Sequence variants of a minibinder against a bacterial CheW-like domain-containing protein

Target, a CheW-like domain-containing protein: MSETTLDQLLARRSEAGQEIVNVDEKTVKLVIFEIGPQRFAFHGEHIREILAQADVFFVPGCPPSLEGVINVRGDIESVIRLHEMLHLPVDDSTSSPLILLGRGGGISSGIRVDRVVEVADVTQGSIQPPPVTLSEHMRPLVLGVLRFQEVPVTLLDLDRIFTDYARGLG

Starting binder: SFFIFLNTLKRLIRAVNEWMRQGGGGDPELERLIADLSDELVRMMLEDPMFAEALRALYNNYPDAFENFRGVYEDIMRRYEILRNQ

Folding the sequences together gives this model.
Amino acid sequence: MSETTLDQLLARRSEAGQEIVNVDEKTVKLVIFEIGPQRFAFHGEHIREILAQADVFFVPGCPPSLEGVINVRGDIESVIRLHEMLHLPVDDSTSSPLILLGRGGGISSGIRVDRVVEVADVTQGSIQPPPVTLSEHMRPLVLGVLRFQEVPVTLLDLDRIFTDYARGLG
Amino acid sequence: SFFIFLNTLKRLIRAVNEWMRQGGGGDPELERLIADLSDELVRMMLEDPMFAEALRALYNNYPDAFENFRGVYEDIMRRYEILRNQ
């Protein structure tokens, strides 16, 4: 008599199990890039476009972290370098022409990068919390870390980066 | 900061372009925004004259970006020159 009742109970447990699995499959889009040998990422929602081969106009008096200005279809955009803020070695960075045009903290700016590795959807569960061993200067700038194609990637907080640059901390 | 200066300038250029698209009058909120952003640039230039040099360099080097900006540019530079000599 009760074989149908047992089947109903098993069906309900299957539904509960599916809710748990769906949480682990949520994805987020990242723009993964390199500066020197290190890989970083921003949330894709903050990157409006990837520009190649833009003529940068050097503005007299600007700080080293501001590379200059570009013209994007009649709009002026700044281009910044992240080396000082991220404490990266400043070497003769060879001529990568790539600029990530981003928006964060109510601010729009380009960011000079050496290479775009990939624009990829990654699972949210693959993004780990910032390591407790992060240096003091990095801790506020890092949202998480992940491995992408077996290489570590640091997910940066563009809102905080642009806000810090606006306050003269870059 | 230079970052804020460039973003203020970008906002002003976009506001002026929109004002011209609308026929150059009849939108008091847009005219107020243009006035407020112009005031902010003049204040920044008085605090650091390198911003005045930067504006002049950008205006002369990027004519397409400043197509509708001549009147506002001339007003900003005039106000800066008057006020810096006080």

All structures and changes in binding described here come from computation, not from experiment.

1. The starting binder serves as the current lead, and the first design changes it by F2→P + L6→H + N7→E + A57→D. In helix 1, F2 lies against target V59, G61, C62, P63 and L66, L6 meets target L66, V69 and S78, and N7 grazes target I107 and S108. In helix 3, A57 rests on target F57. The combination is predicted to be severely damaging, and no reliable bound structure emerges. Proline may disturb the helix, and polar groups probably suit these largely nonpolar sites poorly, but no single mutation can be blamed.

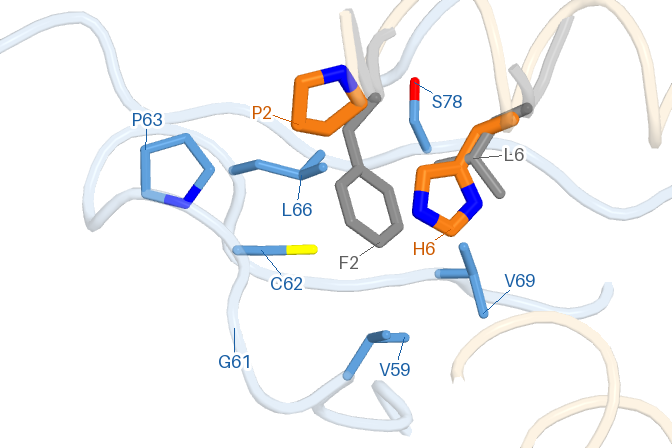
F2→P + L6→H near target V59, C62, L66 and V69, with old side chains in gray, new ones in orange and target residues in blue. These views use one predicted model apiece and draw its polar contacts as dashes; the discussion ignores those that don't recur across predictions.

2. Next comes F3→Y + I13→V + E53→K + L58→Y. In helix 1, F3 sits among target I80, I107, S109, F162, Y165 and A166, and I13 touches target I76. In helix 3, E53 has no stable partner, while L58 covers target F57, V59 and V69. This set is predicted to be damaging. Y58 keeps the leucine's partners, but V13 loses its contact and Y3 retains only target I107, Y165 and A166. The added hydroxyl may fit poorly in that mostly hydrophobic pocket.

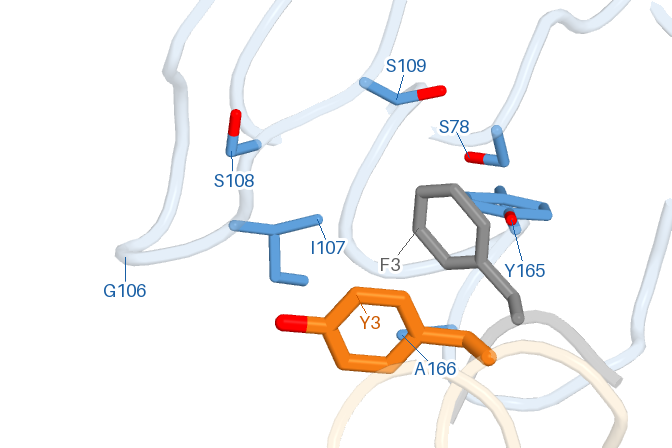
F3→Y beside target I107, S109, Y165 and A166.

3. F51→I alters a helix 3 residue that makes no lasting contact with the target. It is predicted to be tolerated, with no real change, so the current lead stays. Isoleucine is equally uninvolved in the interface, which probably explains the result.

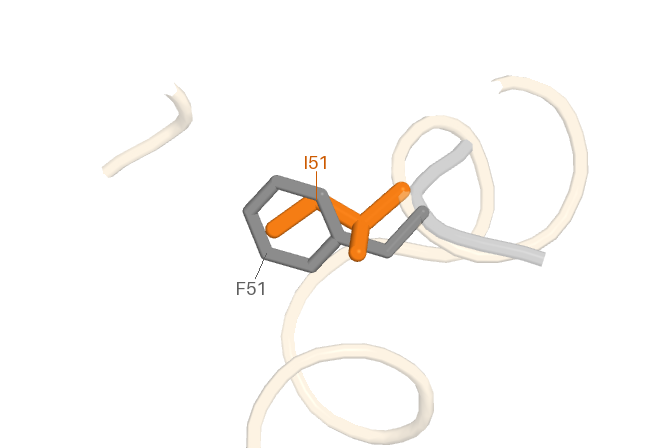
F51→I, with no target residue near enough to show.

4. A57→V enlarges the helix 3 side chain that rests on target F57. The prediction is that valine is tolerated but brings no gain, and it is not kept. It reaches target P60 as well as F57. There seems to be room for a small branched group, although an extra contact need not improve a design.

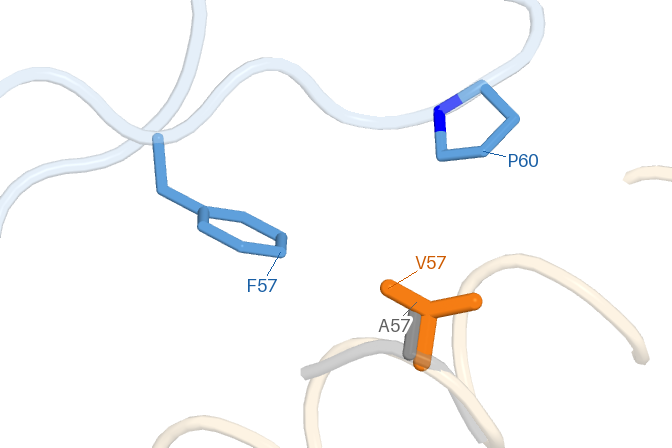
A57→V beside target F57 and P60.

5. L58→R replaces the helix 3 leucine lying on target F57, V59 and V69. On its own, this mutation is predicted to be severely damaging. The binder can no longer be placed reliably on the target. A likely reason is the cost of stripping water from a charged group to bury it against hydrophobic side chains.

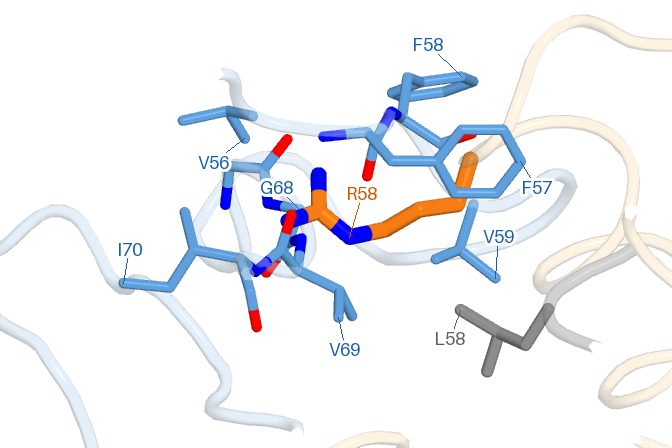
L58→R, overlaid on the current lead's pose, near target F57, V59 and V69.

6. This design carries I4→H + K10→R + E53→I + A65→D. In helix 1, I4 touches target A166, and K10 forms a salt bridge with target E77 and a hydrogen bond with target S108. E53 is free, and loop residue A65 skims target G74 and I76. Together the mutations are predicted to be damaging. H4 loses its contact, R10 keeps the bridge but bonds to the backbone of target I76, and D65 bonds to target N71. Binder F2 and L6 also lose some packing, which the new polar contacts may fail to repay.

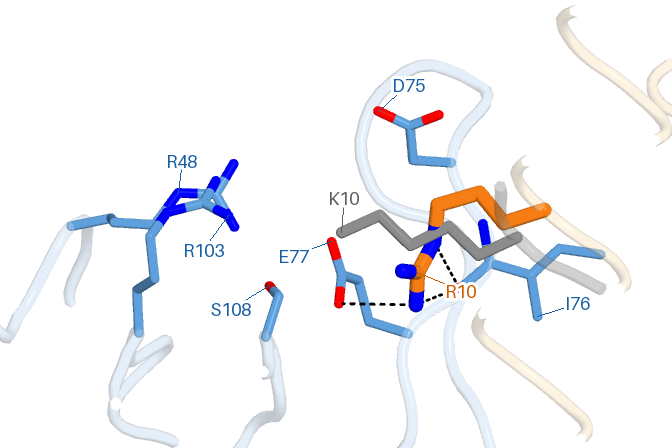
K10→R near target I76, E77 and S108.

7. E53→K, now alone, reverses the charge of a helix 3 residue with no stable target partner. The reversal is predicted to be tolerated, leaving the current lead in place. Lysine finds no partner either, so this mutation alone is unlikely to explain design 2.

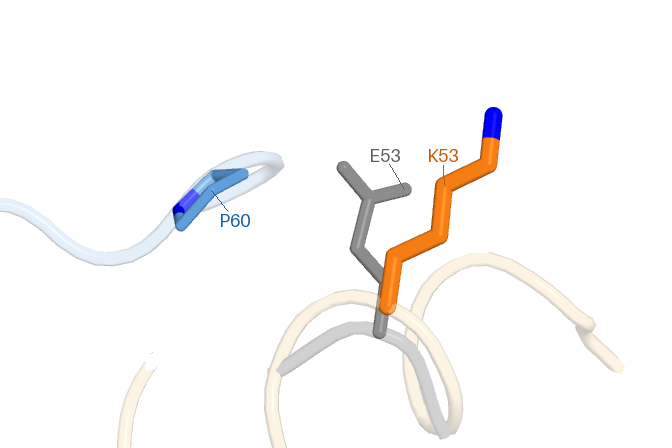
E53→K near target P60.

8. N7→S shortens the helix 1 residue that grazes target I107 and S108. Serine is predicted to be tolerated, without benefit, and is not carried forward. It makes no persistent contact, suggesting that the asparagine's light touch contributes little here.

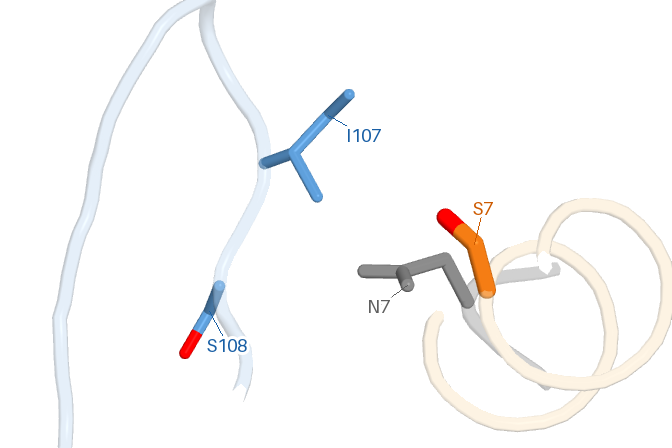
N7→S beside target I107 and S108.

9. F2→I + F3→H + R14→K + A54→L changes both aromatic residues at the start of helix 1, one by the target loop around C62 and one in the pocket by target F162. Further along, R14 forms a salt bridge with target D75, and in helix 3 A54 just reaches target V59. The predicted effect is damaging. Although L54 settles against target V59, K14 loses the bridge, I2 keeps only target L66, and H3 keeps only target Y165 and A166. Poorer filling of the pocket by polar histidine is one plausible cause among several.

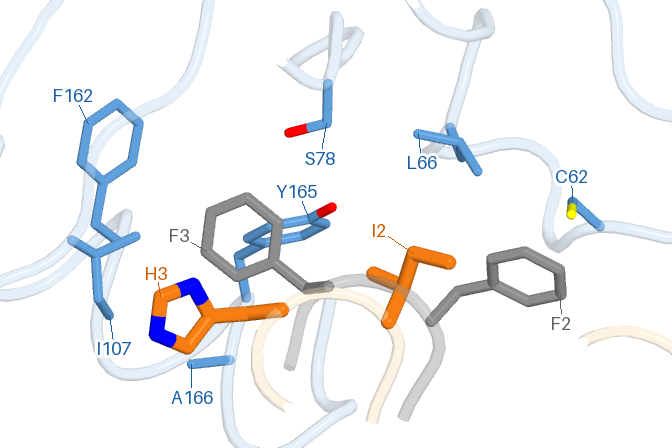
F2→I + F3→H near target C62, L66, I107, F162 and Y165.

10. F2→A removes the ring that lies across target V59, G61, C62, P63 and L66. The truncation is predicted to be tolerated, and the current lead is unchanged. Alanine only brushes target C62, P63 and L66. Despite its broad contact, the ring apparently offers little net benefit.

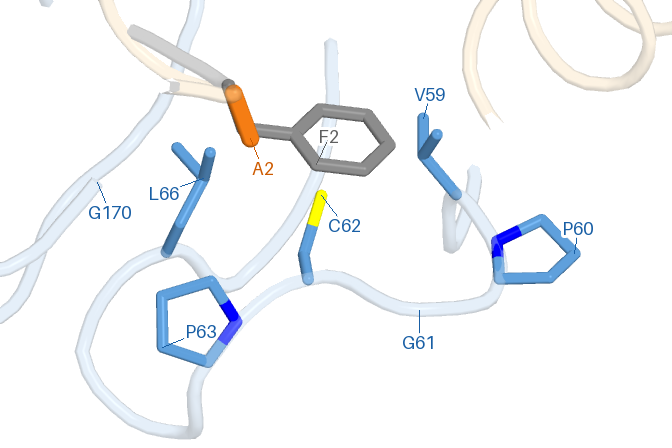
F2→A beside target V59, G61, C62, P63 and L66.

11. N61→K places a longer, positively charged side chain in helix 3, where asparagine touches target F57. It is predicted to be strongly advantageous, and this design becomes the current lead. K61 still lies on target F57. Elsewhere, binder D64 gains a hydrogen bond to target N71, while binder F2 and Y62 lose some packing. These contacts do not explain so large a gain. Lysine may interact favorably with the aromatic ring or be attracted to nearby target D55, though no salt bridge is modelled.

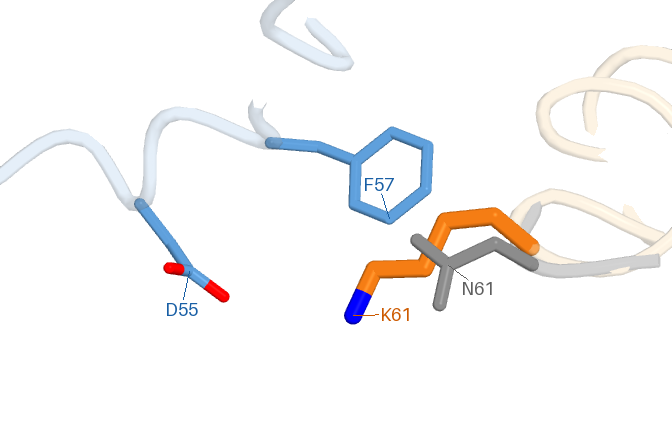
N61→K near target D55 and F57.

12. F2→M substitutes a flexible chain for the helix 1 ring, which now touches target G61, C62, P63 and L66. Methionine is predicted to be advantageous and joins K61 in the current lead. M2 contacts only target G61 and L66, and binder M50 gains target G61, while binder L6 and Y62 lose some packing. The contacts give no clear explanation, but a flexible chain may adapt to this loop more easily than a ring.

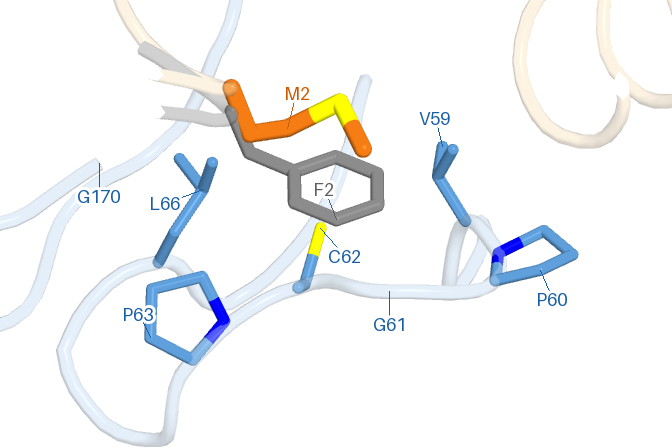
F2→M beside target G61, C62, P63 and L66.

13. Consider F3→V + I4→W + E53→Y + A57→S. F3 occupies its pocket by target I80, I107 and Y165, I4 touches target A166, E53 skims target P60, and A57 rests on target F57. This design is predicted to be damaging. W4 adds target I107, Y53 leans on target P60 and S57 keeps its partner, but V3 reaches only target Y165. Added bulk elsewhere probably cannot make up for an underfilled pocket.

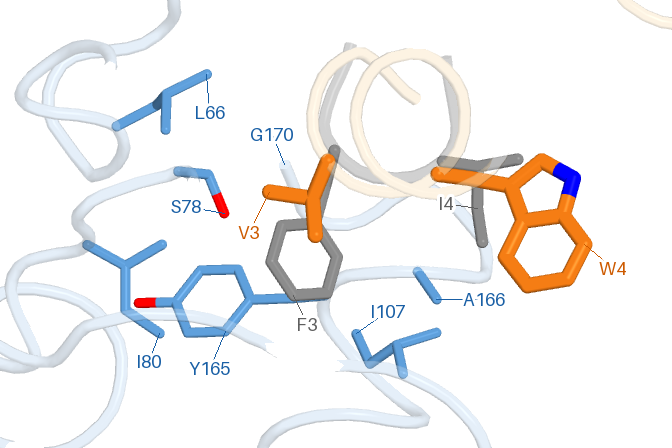
F3→V + I4→W near target I80, I107, Y165 and A166.

14. A65→H enlarges a binder loop residue that sits against target G74. Histidine is predicted to be damaging. It keeps that contact and hydrogen-bonds to target N71, but binder D64 loses its own bond to N71, and binder Y62 loses its bond to the backbone of target V69. The larger side chain may displace its neighbors.

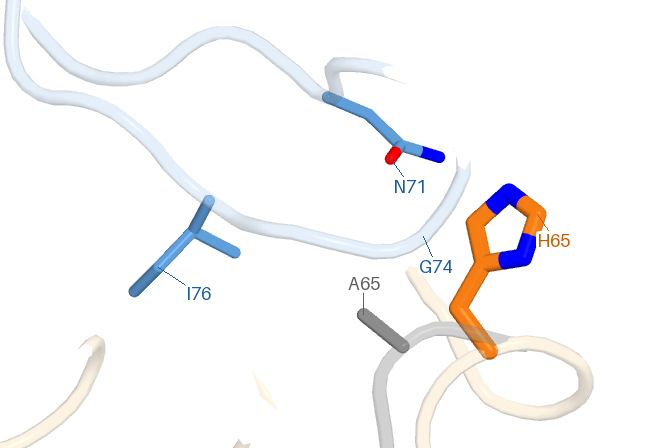
A65→H beside target N71, G74 and I76.

15. I4→M + K10→G + L58→I + F66→L spans both contacting helices and a loop. I4 touches target A166, and K10 lies along target I76 and E77, bridging to E77 and bonding to target S108. L58 covers target F57, V59 and V69, while loop residue F66 has no stable contact. The set is predicted to be advantageous, and all four mutations enter the current lead. M4 keeps its partner, and G10 gives up the polar interactions. I58 adds target I76 to the leucine's contacts, and binder L66 reaches I76 too. Binder F3 and L6 both gain target L66. Better hydrophobic packing may outweigh the lost salt bridge and hydrogen bonds, but the credit cannot be divided among the mutations.

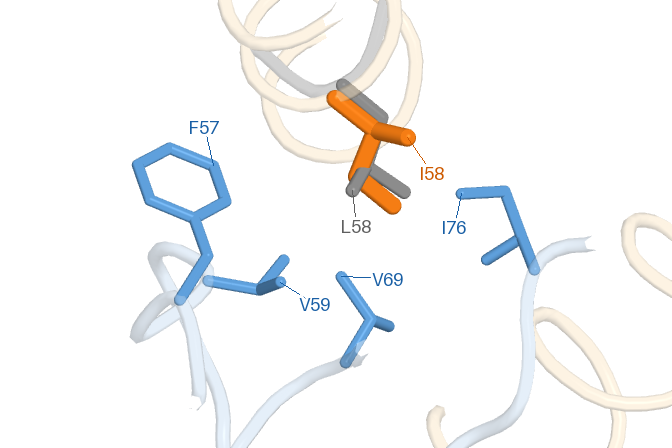
L58→I among target F57, V59, V69 and I76.

16. The mutations here are F3→L + N17→V + Y62→H + L66→A. F3 fills its pocket, and N17 in helix 1 hydrogen-bonds to target D75 and the backbone of target G74. In the binder loop, Y62 touches target N71 and I76, and L66 touches target I76. The outcome is predicted to be damaging. V17 and A66 lose contact, and H62 keeps only target I76. L3 gains a backbone hydrogen bond to target G170 but loses target L66, I80, S109 and F162. Reduced packing in both the pocket and the loop is a reasonable explanation.

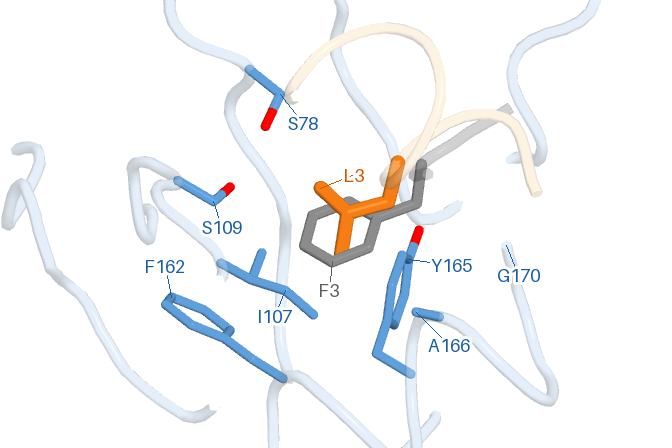
F3→L near target I107, F162, Y165, A166 and G170.

17. M2→Q puts a polar chain of similar length where methionine meets target G61 and L66. Glutamine is predicted to be tolerated, with no advantage, so methionine stays. Q2 keeps both contacts, adds target C62 and hydrogen-bonds to the backbone of target P60. This position apparently does not require a hydrophobic residue.

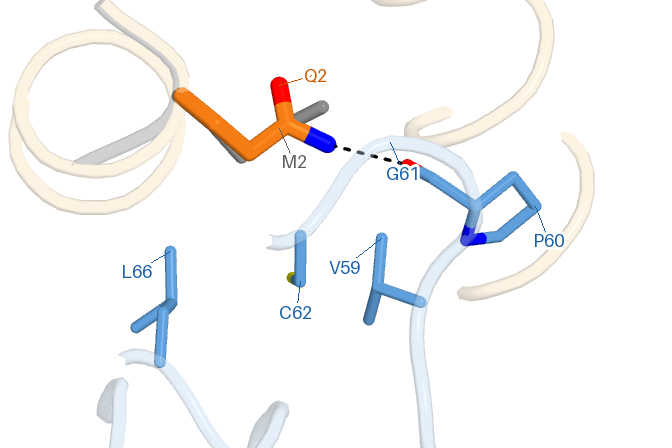
M2→Q beside target P60, G61, C62 and L66.

18. N17→G removes the helix 1 side chain that bonds to target G74 and D75. The loss is predicted to be tolerated, and the current lead stands. Glycine makes no lasting contact. The hydrogen bonds probably contribute little, perhaps because water satisfies the same groups about as well.

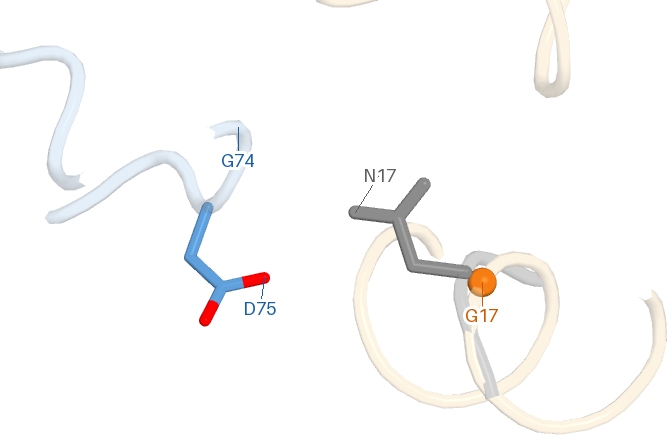
N17→G near target G74 and D75.

The best design overall is design 15, which is predicted to be far better than the start and carries F2→M + I4→M + K10→G + L58→I + N61→K + F66→L.

Final binder: SMFMFLNTLGRLIRAVNEWMRQGGGGDPELERLIADLSDELVRMMLEDPMFAEALRAIYNKYPDALENFRGVYEDIMRRYEILRNQ

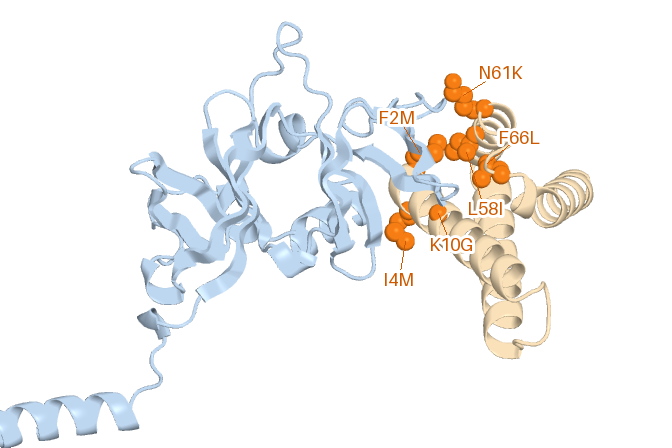
The whole final complex, with the target in pale blue, the binder in pale orange and side chains that differ from the start as orange spheres.

The predictions favor a largely hydrophobic interface built from helix 1, helix 3 and the following loop. Phenylalanine appears best at binder position 3, in the pocket around target I80, I107, F162 and Y165. Every design replacing it fares worse, though always with other mutations present. Position 58 suits leucine or isoleucine against target F57, V59 and V69. In the best model, binder L6 covers target L66 and V69, while binder I13, I58, Y62 and L66 surround target I76. The clearest individual preferences are lysine over asparagine at position 61 and methionine over phenylalanine at position 2, where glutamine does about as well.

The predictions are largely indifferent to the single mutations tried at binder positions 7, 17, 51 and 53, and the best design does without a salt bridge from position 10. They favor alanine over histidine at position 65 and accept alanine or valine at 57. They argue strongly against arginine at 58, and against combining proline at 2 with polar or charged replacements at 6, 7 and 57.